Target, FimD/PapC C-terminal domain-containing protein from Klebsiella: MKISYQARQGYPLLITVTGAAHPLPFGTEVHDASGRTVGYVGQGGQIYARVEQVRGVLTVRAGEQSCRLAYVLSNGQAETLEQLSLRCE

Starting antibody, heavy and light variable domains, each numbered straight along its own chain: VH: QVQLQQSGPEVVKPGASVKMSCKASGYTFTDYAMHWVRQKPGQGLDWIGYIFADFDITDYDEKFKGKATLTSDTSTSTAYMELSSLRSEDTAVYYCARAYSKPFSGGGFAYWGQGTLVTVSS VL: DIVMTQSPDSLAVSLGERVTMNCKSSQSLYFAYNGKNYLAWYQQKPGQSPKLLIYWASTRASGVPDRFSGSGSGTDFTLTISSVQAEDVAVYYCQQSFFGITFGGGTKLEIK

Folding the sequences together gives this model.
Amino acid sequence: MKISYQARQGYPLLITVTGAAHPLPFGTEVHDASGRTVGYVGQGGQIYARVEQVRGVLTVRAGEQSCRLAYVLSNGQAETLEQLSLRCE
Amino acid sequence: QVQLQQSGPEVVKPGASVKMSCKASGYTFTDYAMHWVRQKPGQGLDWIGYIFADFDITDYDEKFKGKATLTSDTSTSTAYMELSSLRSEDTAVYYCARAYSKPFSGGGFAYWGQGTLVTVSS
Amino acid sequence: DIVMTQSPDSLAVSLGERVTMNCKSSQSLYFAYNGKNYLAWYQQKPGQSPKLLIYWASTRASGVPDRFSGSGSGTDFTLTISSVQAEDVAVYYCQQSFFGITFGGGTKLEIK
């Protein structure tokens, strides 16, 4: 068996977050519905993520409170970075 | 134990490019971002940017966009920084650094390379 | 672009004295969801790489002597050395990692 890891697969997203009570700090983990880490808050407050589904919910967890980001991809092309503006719920 | 070993000093002419390396050992390279920091002679610390190979993320402080290019080779656990269009004010020690906590710097930079001195002489 | 301002620029103290130095950020570094302040302190001796002293504003890094402590929250932070020793001669930098990464200008500690 060849020992090679594929680069992370899925649809690359760049998410601008609105509606957060507080700014999200650099390096904060972003999770999908299954609790898997699928992204991180970047140094400028946007979320970088790779998702396997064309719609879903992402969660930014910080202790007992979380920010939920519901998304629907307009294009669904894996090679194209999708830029979204999502409201924190 | 974690070690970051940087490439040796460089002396270059204005307008040249230089590519330096930071070889990591003692941890899983893809679990952590690698950060780069500049220190000009007698001055403080300037964050340049980071590379996180696991997610194919690179990002830069605004003043280094177009100046610095970060890459890595996961098979050798080595991060690289190329600086382009060098000028005398780019003379500095350049450090690689790794965060205390994976994957990013939320807990500060616990591990530092020894620095690579780049001298740009006119 | 969070600006970090350290004061004083330099200070000279006698061995055994208590030293405080300050770091102020232009924006809050506090994240209410996890209760943490995204601030670190570093020591840099001449010719050496920086060494992490304090992270999360007040957590001492592994191997750092008890005489070093960090305090503060939000925008105002303090590094304290309870009893200065000769080996503490260095420049001390604060660093934020909330939005981008920015270092303070440093505080140089000398022994008189």

Nothing described here was made or tested in a laboratory; the structures are computed, and so is every verdict on binding.

Round 1: light Y33S

The substitution was Y33S in the first light-chain loop, CDR-L1. With light Y33S, the binder was predicted to be looser than the starting design, so the start remained the current lead. Light Y33 had rested against the target's A62 and Q65, and its backbone was hydrogen-bonded to the backbone of the target's G63. The serine variant gave no pose clear enough to read its contacts. The likely reason is lost surface: serine is far smaller than tyrosine and has no ring to cover A62 and Q65.

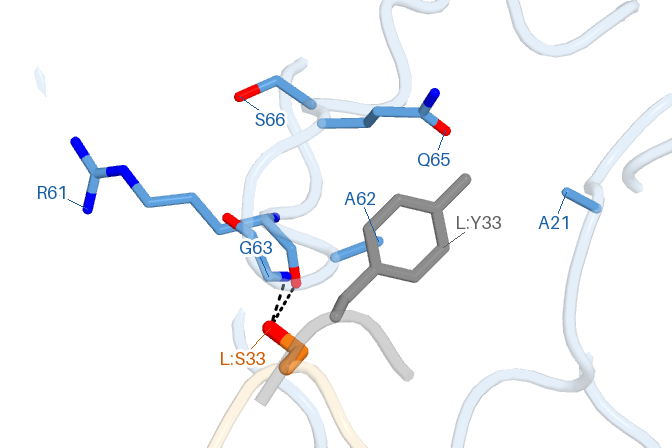
Light Y33S, with the old side chain in gray, the new one in orange and the target's A21, R61, A62, G63, Q65 and S66 in blue. Throughout, dashed lines are the polar contacts of just the one model drawn; the text follows the consensus of the predictions, so the two can differ.

Round 2: heavy D56S + heavy S105R

Two heavy-chain substitutions came together: D56S in CDR-H2 and S105R in CDR-H3. Carrying heavy D56S + S105R, the binder was predicted to be badly impaired, and the lead did not change. In the lead, D56 only brushed the target's R50, and S105 only grazed the target's F26. The variant had no reliable pose, so the new contacts are unknown. One plausible factor is charge, since the pair removed an acid near the basic R50 and added a bulky positive arginine. Nothing here separates the two changes.

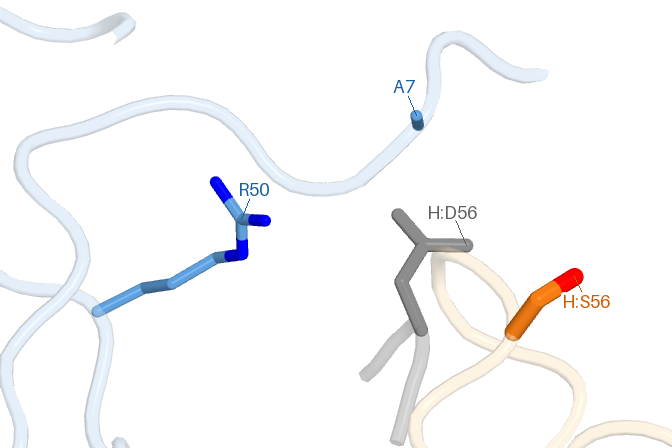
Heavy D56S laid onto the earlier design's pose, with the target's A7 and R50.

Round 3: heavy D54N + light F99L

This round joined D54N in heavy CDR-H2 to F99L in light CDR-L3. Heavy D54N + light F99L appeared, by prediction, to improve binding to the target, and the double variant became the current lead. D54 had formed a salt bridge with the target's R8; N54 made no lasting contact. At light 99, leucine sat against the target's G44 just as phenylalanine had. Elsewhere, heavy D56 now touched R8, heavy S105 settled on F26, and light F31 reached H22. Light Y33 let go of A62, and light G100 lost its backbone hydrogen bond with Q43. The gain suggests that the R8 salt bridge was not essential, though the pair leaves the credit unassigned.

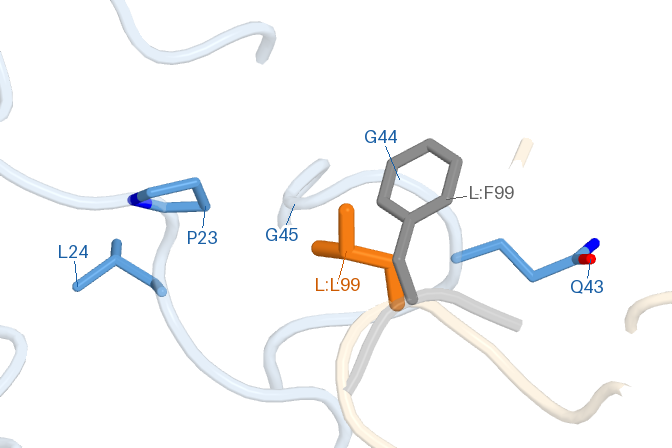
Light F99L, with the target's P23, L24, Q43, G44 and G45.

Round 4: heavy A53E + light I101F

Next came A53E in heavy CDR-H2 with I101F in light CDR-L3. For heavy A53E + light I101F, we'd expect binding to be weaker than the current lead's, so neither was kept. A53 had only skimmed the target's R8, and E53 found no stable partner, despite its negative charge. Light F101 still lay against the target's F26, as I101 had. The visible losses were elsewhere: heavy S105 came away from F26, and light Y33 lost both its packing on the target's E64 and its backbone hydrogen bond there. The contacts don't show which substitution caused that.

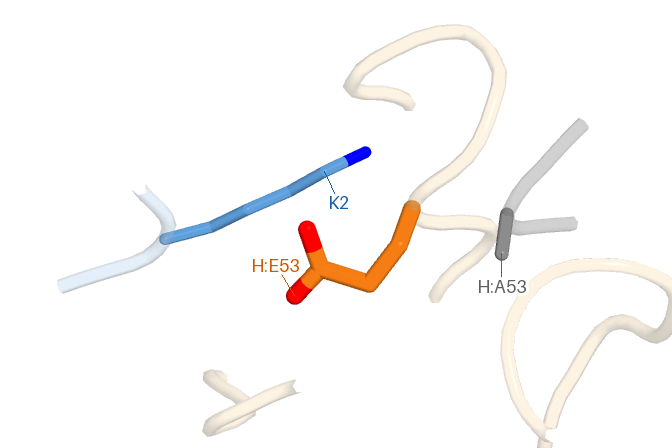
Heavy A53E, with the target's K2.

Round 5: heavy N54D + light F31S

Here N54D in heavy CDR-H2 restored the starting residue, while F31S changed light CDR-L1. With heavy N54D + light F31S, the binder was likely looser than the current lead, according to the prediction, and the lead stayed put. D54 regained its salt bridge with the target's R8, along with a hydrogen bond from its own backbone. Light F31 had covered the target's H22, P25, A62 and Q65; S31 scarcely met P25. Neighbors partly filled in: light A32 touched H22, and light Y33 reached L24 and the backbone of H22, but Y33 gave up its contacts with E64. The small serine probably left the patch under F31 poorly covered.

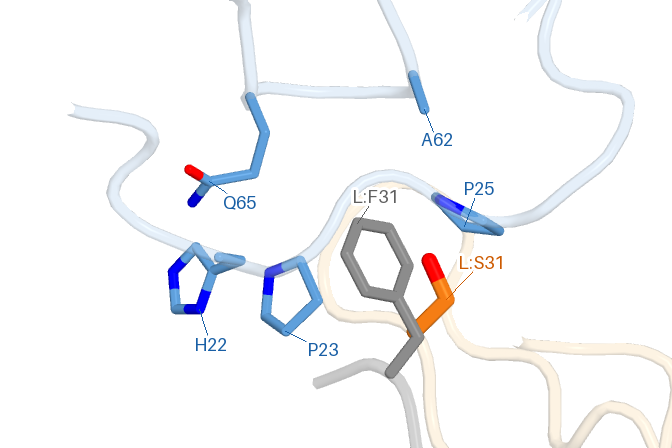
Light F31S, with the target's H22, P23, P25, A62 and Q65.

Round 6: light F31Y + light Y33K

Both substitutions, F31Y and Y33K, fell in light CDR-L1. Carrying light F31Y + Y33K, the binder was predicted to be about unchanged in binding, and the lead was retained. Y31 kept the target's P25 and A62 but not H22 or Q65. K33 held the backbone hydrogen bond with E64 and still lay along Q65, while losing the tyrosine's packing on H22, G63 and E64. Light L99 picked up P23, and heavy D56 lost R8. Lysine's positive charge near the acidic E64 may have offset some of the lost ring contact, but an even result from two changes could also hide opposing effects.

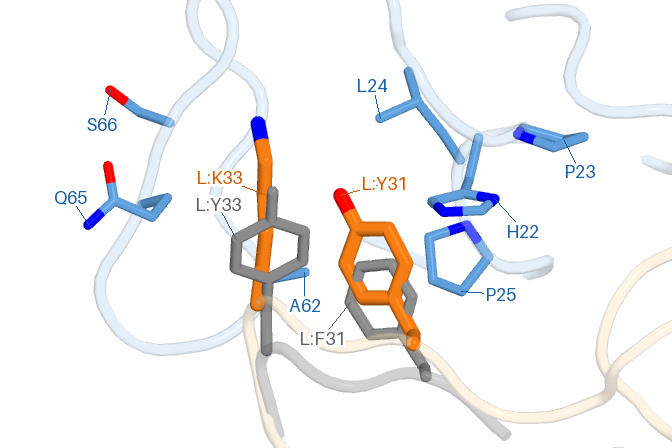
Light F31Y and Y33K, with the target's H22, P23, L24, P25, A62, Q65 and S66.

Round 7: heavy S105F + light I101M

S105F in heavy CDR-H3 was paired with I101M in light CDR-L3. Heavy S105F + light I101M appeared to impair binding to the target severely, again as a prediction, and the lead stood. Both positions face the target's F26. M101 stayed against it, but F105 met it only lightly, where the smaller S105 had packed properly. Light Y33 also lost its packing on E64. The large phenylalanine may simply not have fitted where serine did, although the light-chain change cannot be cleared of blame.

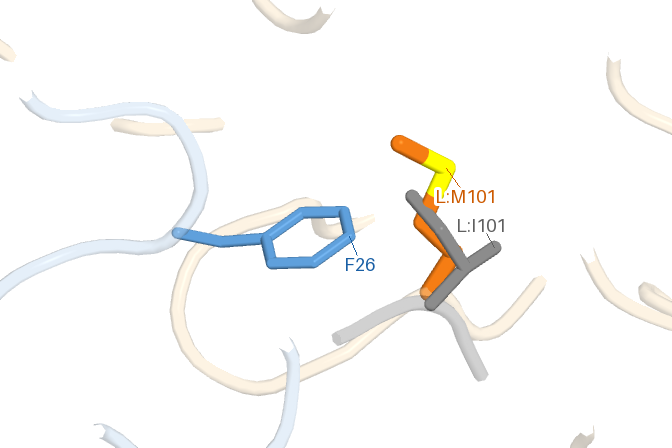
Light I101M, with the target's F26.

Round 8: light F31Y + light I101L

F31Y returned in light CDR-L1, this time with I101L in CDR-L3. For light F31Y + I101L, we'd expect binding to be weaker than the current lead's, and the lead was not replaced. Y31 kept the target's P25, A62 and Q65 and added a hydrogen bond to Q65, but it lost H22. L101 remained on F26, as isoleucine had been. These contacts look much like the lead's, and they don't explain the predicted drop.

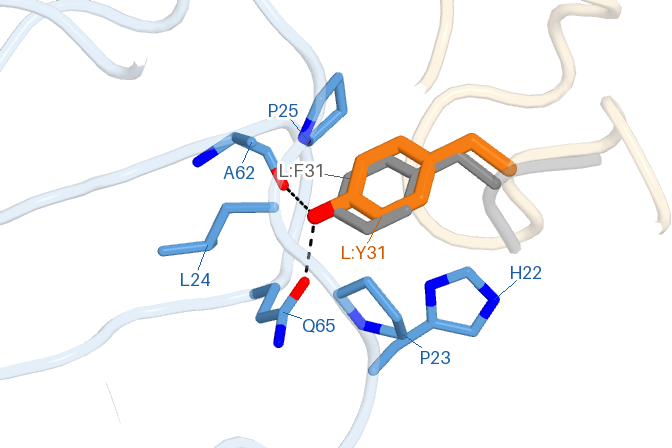
Light F31Y, with the target's H22, P23, L24, P25, A62 and Q65.

Round 9: heavy N54K + heavy S105I

Two heavy-chain loops changed: N54K in CDR-H2 and S105I in CDR-H3. With heavy N54K + S105I, the binder was predicted to be roughly on par with the current lead, which therefore stayed. K54 made no lasting contact, and neither had N54. I105 packed on the target's F26, as S105 had. Light F98 lost its touch on P23. The even result is in keeping with how little changed at the two positions themselves.

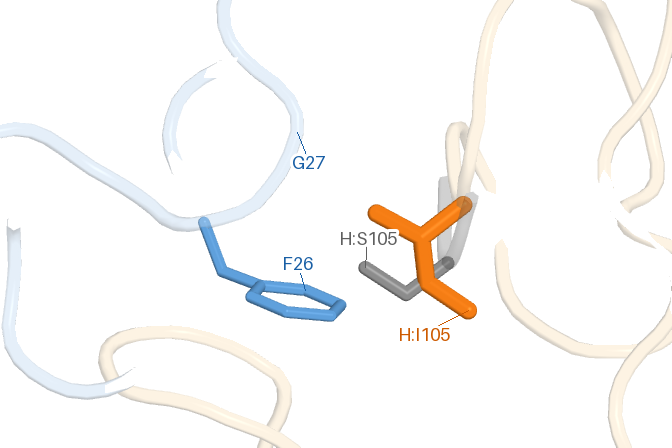
Heavy S105I, with the target's F26 and G27.

Round 10: heavy F104L + light F31Y

F104L in heavy CDR-H3 arrived with F31Y in light CDR-L1. Carrying heavy F104L + light F31Y, the binder was predicted to be improved, and it became the current lead. L104 held the target's F26, G27 and Y40, just as F104 had. Y31 kept everything F31 had touched, H22, P25, A62 and Q65, and gained a hydrogen bond to Q65 that phenylalanine cannot make. Heavy D56 also formed a salt bridge with R50, while light F98 lost P23. The Q65 bond is unlikely to be the whole story, because it was also present in the weaker round 8 variant.

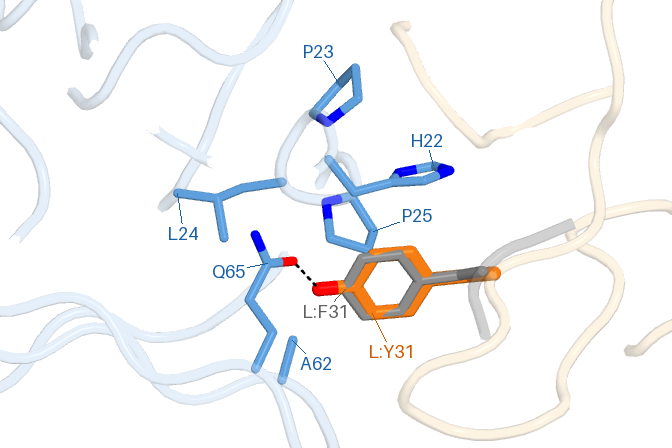
Light F31Y, with the target's H22, P23, L24, P25, A62 and Q65.

Round 11: heavy F55I

A single substitution, F55I, altered heavy CDR-H2. Heavy F55I appeared to impair binding to the target, by the computed ranking, and the lead kept its phenylalanine. F55 had packed on the target's T37, V38 and Y40, with its backbone hydrogen-bonded to R50. I55 kept that bond, along with V38 and Y40, and touched G39, but let go of T37. Light L99 also lost G44. Isoleucine is greasy too, so the likely shortfall is the missing aromatic ring, which would have offered a broad face to Y40 and its neighbors.

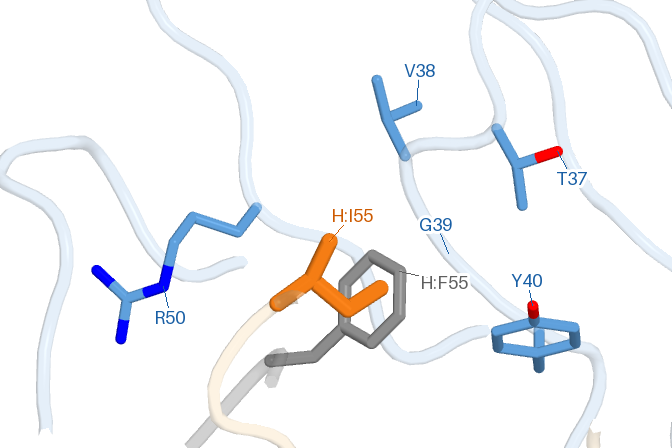
Heavy F55I, with the target's T37, V38, G39, Y40 and R50.

Round 12: light L99N

Only light CDR-L3 changed here, by L99N. For light L99N, we'd expect binding to be stronger than the current lead's, and N99 was carried forward in the new lead. L99 had packed on the target's G44. The asparagine side chain instead hydrogen-bonded to the backbone of G44, and the neighboring light F98 regained P23. The probable reason is polarity: glycine offers no side chain for leucine to grip, but its backbone can pair with an amide. With no partner substitution, the predicted gain belongs to this one.

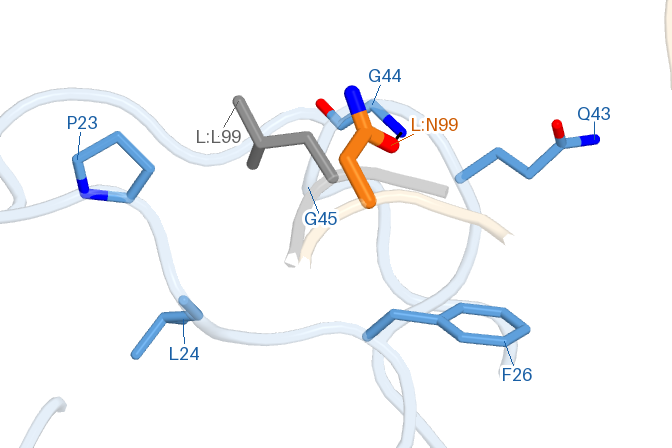
Light L99N, with the target's P23, L24, F26, Q43, G44 and G45.

Round 13: heavy H35I

H35I was the sole substitution, in heavy CDR-H1. With heavy H35I, the binder was predicted to be far looser than the current lead, so histidine stayed. H35 had packed on the target's F26; I35 made no lasting contact with the target. The side chain of heavy S105 gained a hydrogen bond to F26's backbone, but heavy D56 lost its salt bridge with R50, heavy P103 left Y40, and light F98 left P23. The loss probably began with histidine's aromatic ring, which can stack against F26 as isoleucine cannot.

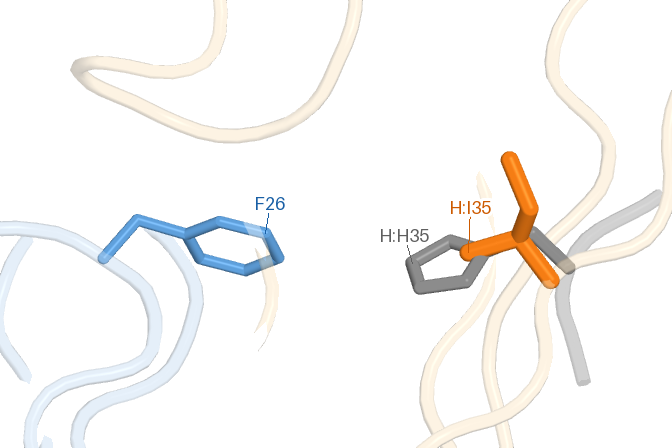
Heavy H35I, with the target's F26.

Round 14: heavy N54E + light N99R

N54E in heavy CDR-H2 was combined with N99R in light CDR-L3. Carrying heavy N54E + light N99R, the binder was predicted to be strongly impaired, and the lead was unchanged. E54 made a hydrogen bond to the target's R8 through its backbone. R99 packed on G44 but lost the side-chain hydrogen bond that N99 had made to G44's backbone. Heavy D59 packed on Q43 and light G100 paired with Q43 through its backbone, yet heavy D56 lost its salt bridge with R50. The long, charged arginine may suit the glycine stretch poorly, though the pair can't prove it.

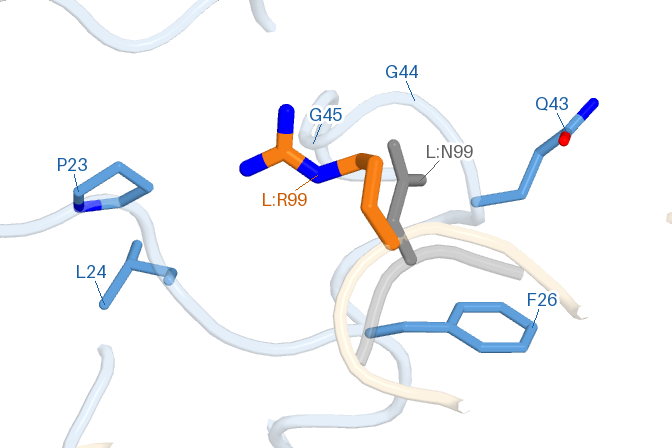
Light N99R, with the target's P23, L24, F26, Q43, G44 and G45.

Round 15: heavy P103L + light Y33S

P103L in heavy CDR-H3 came with the return of Y33S in light CDR-L1. Heavy P103L + light Y33S appeared to impair binding to the target heavily, in prediction, and neither was adopted. P103 had packed on the target's Y40; L103 lay against E29 instead. S33 kept its backbone hydrogen bond with E64 and some packing on Q65, but lost H22 and the packing on E64. Light Y31 came off Q65, and light F98 came off H22. A greasy leucine beside the acidic E29 looks like a poor trade for Y40, and the smaller S33 probably added to the loss.

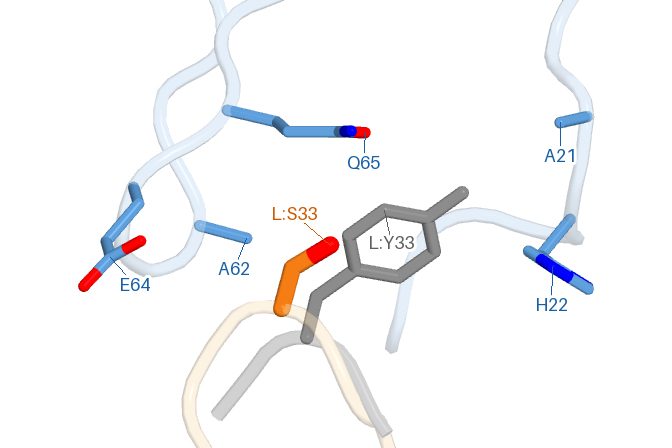
Light Y33S, with the target's A21, H22, A62, E64 and Q65.

Round 16: heavy F55M + light Y33S

F55M in heavy CDR-H2 was joined by Y33S in light CDR-L1. For heavy F55M + light Y33S, we'd expect binding to be much weaker than the current lead's, which stayed in place. M55 kept the target's V38 and Y40 but dropped T37 and G39. S33 hydrogen-bonded to Q65 and held its backbone bond with E64, without tyrosine's reach to H22. Heavy D59 gained Q43, while heavy H35 lost F26 and light Y31 lost H22 and Q65. Two aromatic rings disappeared at once, which is the simplest likely reason.

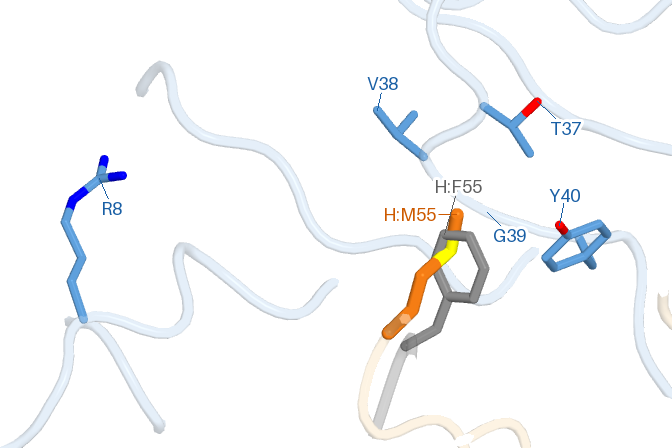
Heavy F55M, with the target's R8, T37, V38, G39 and Y40.

Round 17: heavy P103Y + heavy L104V

Adjacent residues in heavy CDR-H3 changed together, P103Y and L104V. With heavy P103Y + L104V, the binder was predicted to be far looser than the current lead, which did not move. Y103 turned from the target's Y40 to E29, as L103 had. V104 still touched F26, G27 and Y40, and heavy D59 gained Q43, but heavy H35 lost F26. Losing proline's place on Y40 is the likelier cause, though valine's smaller size may have contributed.

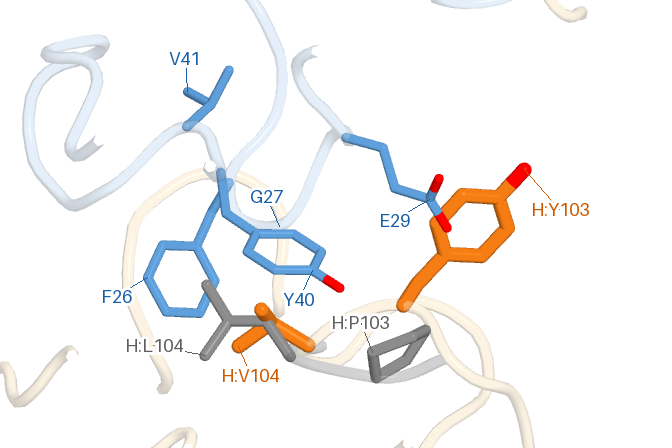
Heavy P103Y and L104V, with the target's F26, G27, E29, Y40 and V41.

Round 18: heavy I57L + light Y31S

I57L in heavy CDR-H2 was paired with Y31S in light CDR-L1. Carrying heavy I57L + light Y31S, the binder was predicted to be impaired, and the lead held. L57 packed on the target's Y48, as I57 had. S31 kept only P25, losing H22, A62 and Q65, including the hydrogen bond to Q65. Light A32 touched H22 and light Y33 reached A62, but Y33 lost E64, and heavy F55 lost T37. The small serine probably uncovered the patch again, as in round 5.

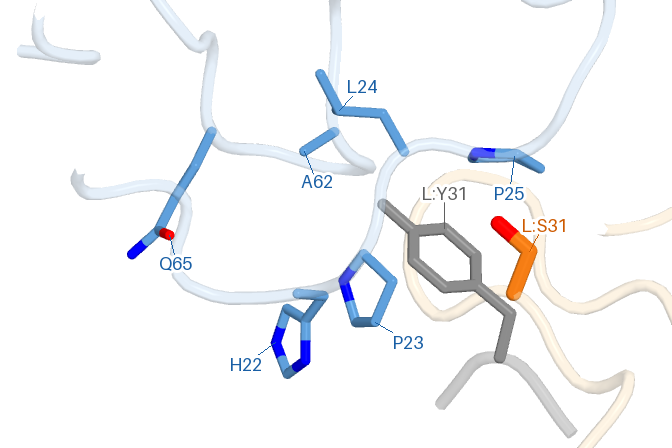
Light Y31S, with the target's H22, P23, L24, P25, A62 and Q65.

What this target wants from a binder

The best design overall was the lead set in round 12. It differs from the start by heavy D54N and F104L and light F31Y and F99N, and it is predicted to bind far better than the start.

Final design: VH: QVQLQQSGPEVVKPGASVKMSCKASGYTFTDYAMHWVRQKPGQGLDWIGYIFANFDITDYDEKFKGKATLTSDTSTSTAYMELSSLRSEDTAVYYCARAYSKPLSGGGFAYWGQGTLVTVSS VL: DIVMTQSPDSLAVSLGERVTMNCKSSQSLYYAYNGKNYLAWYQQKPGQSPKLLIYWASTRASGVPDRFSGSGSGTDFTLTISSVQAEDVAVYYCQQSFNGITFGGGTKLEIK

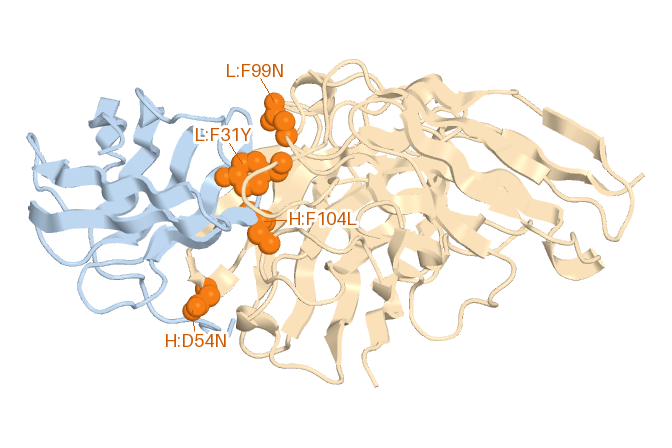
The whole final complex, with the target in pale blue, the binder in pale orange and the side chains that differ from the start as orange spheres.

The predictions favor building around the target's F26 and Y40. Heavy H35 should stay aromatic against F26, since isoleucine alone brought a large predicted loss. Heavy F55 should keep its ring over V38, G39 and Y40: isoleucine alone was weaker, and methionine fared badly in a pair. Heavy P103 is best left on Y40, because leucine and tyrosine both swung to E29, each in a poor pair. Leucine is favored at heavy 104, though it was never tested alone.

On the light chain, the patch of H22, P25, A62 and Q65 calls for aromatic side chains at 31 and 33. Serine was weaker at 33 by itself and came with losses at both positions in pairs. Tyrosine at 31 can also bond to Q65, but its paired results were mixed. At light 99, by G44, a small polar asparagine is the clearest single gain; arginine there came with a large loss.

Other positions call for restraint. Light I101 is best kept, as phenylalanine, methionine and leucine all stayed on F26 yet came in weaker pairs. Heavy S105 seems to tolerate isoleucine, while arginine and phenylalanine appeared in badly weakened pairs. Heavy D56 is worth keeping for its salt bridge with R50, although E79 lies close by with the same charge. Heavy 54 doesn't seem to need an acid for R8: asparagine sits in the best design, lysine came out even, and the returns to aspartate or glutamate came in weaker pairs, so their own effect remains open.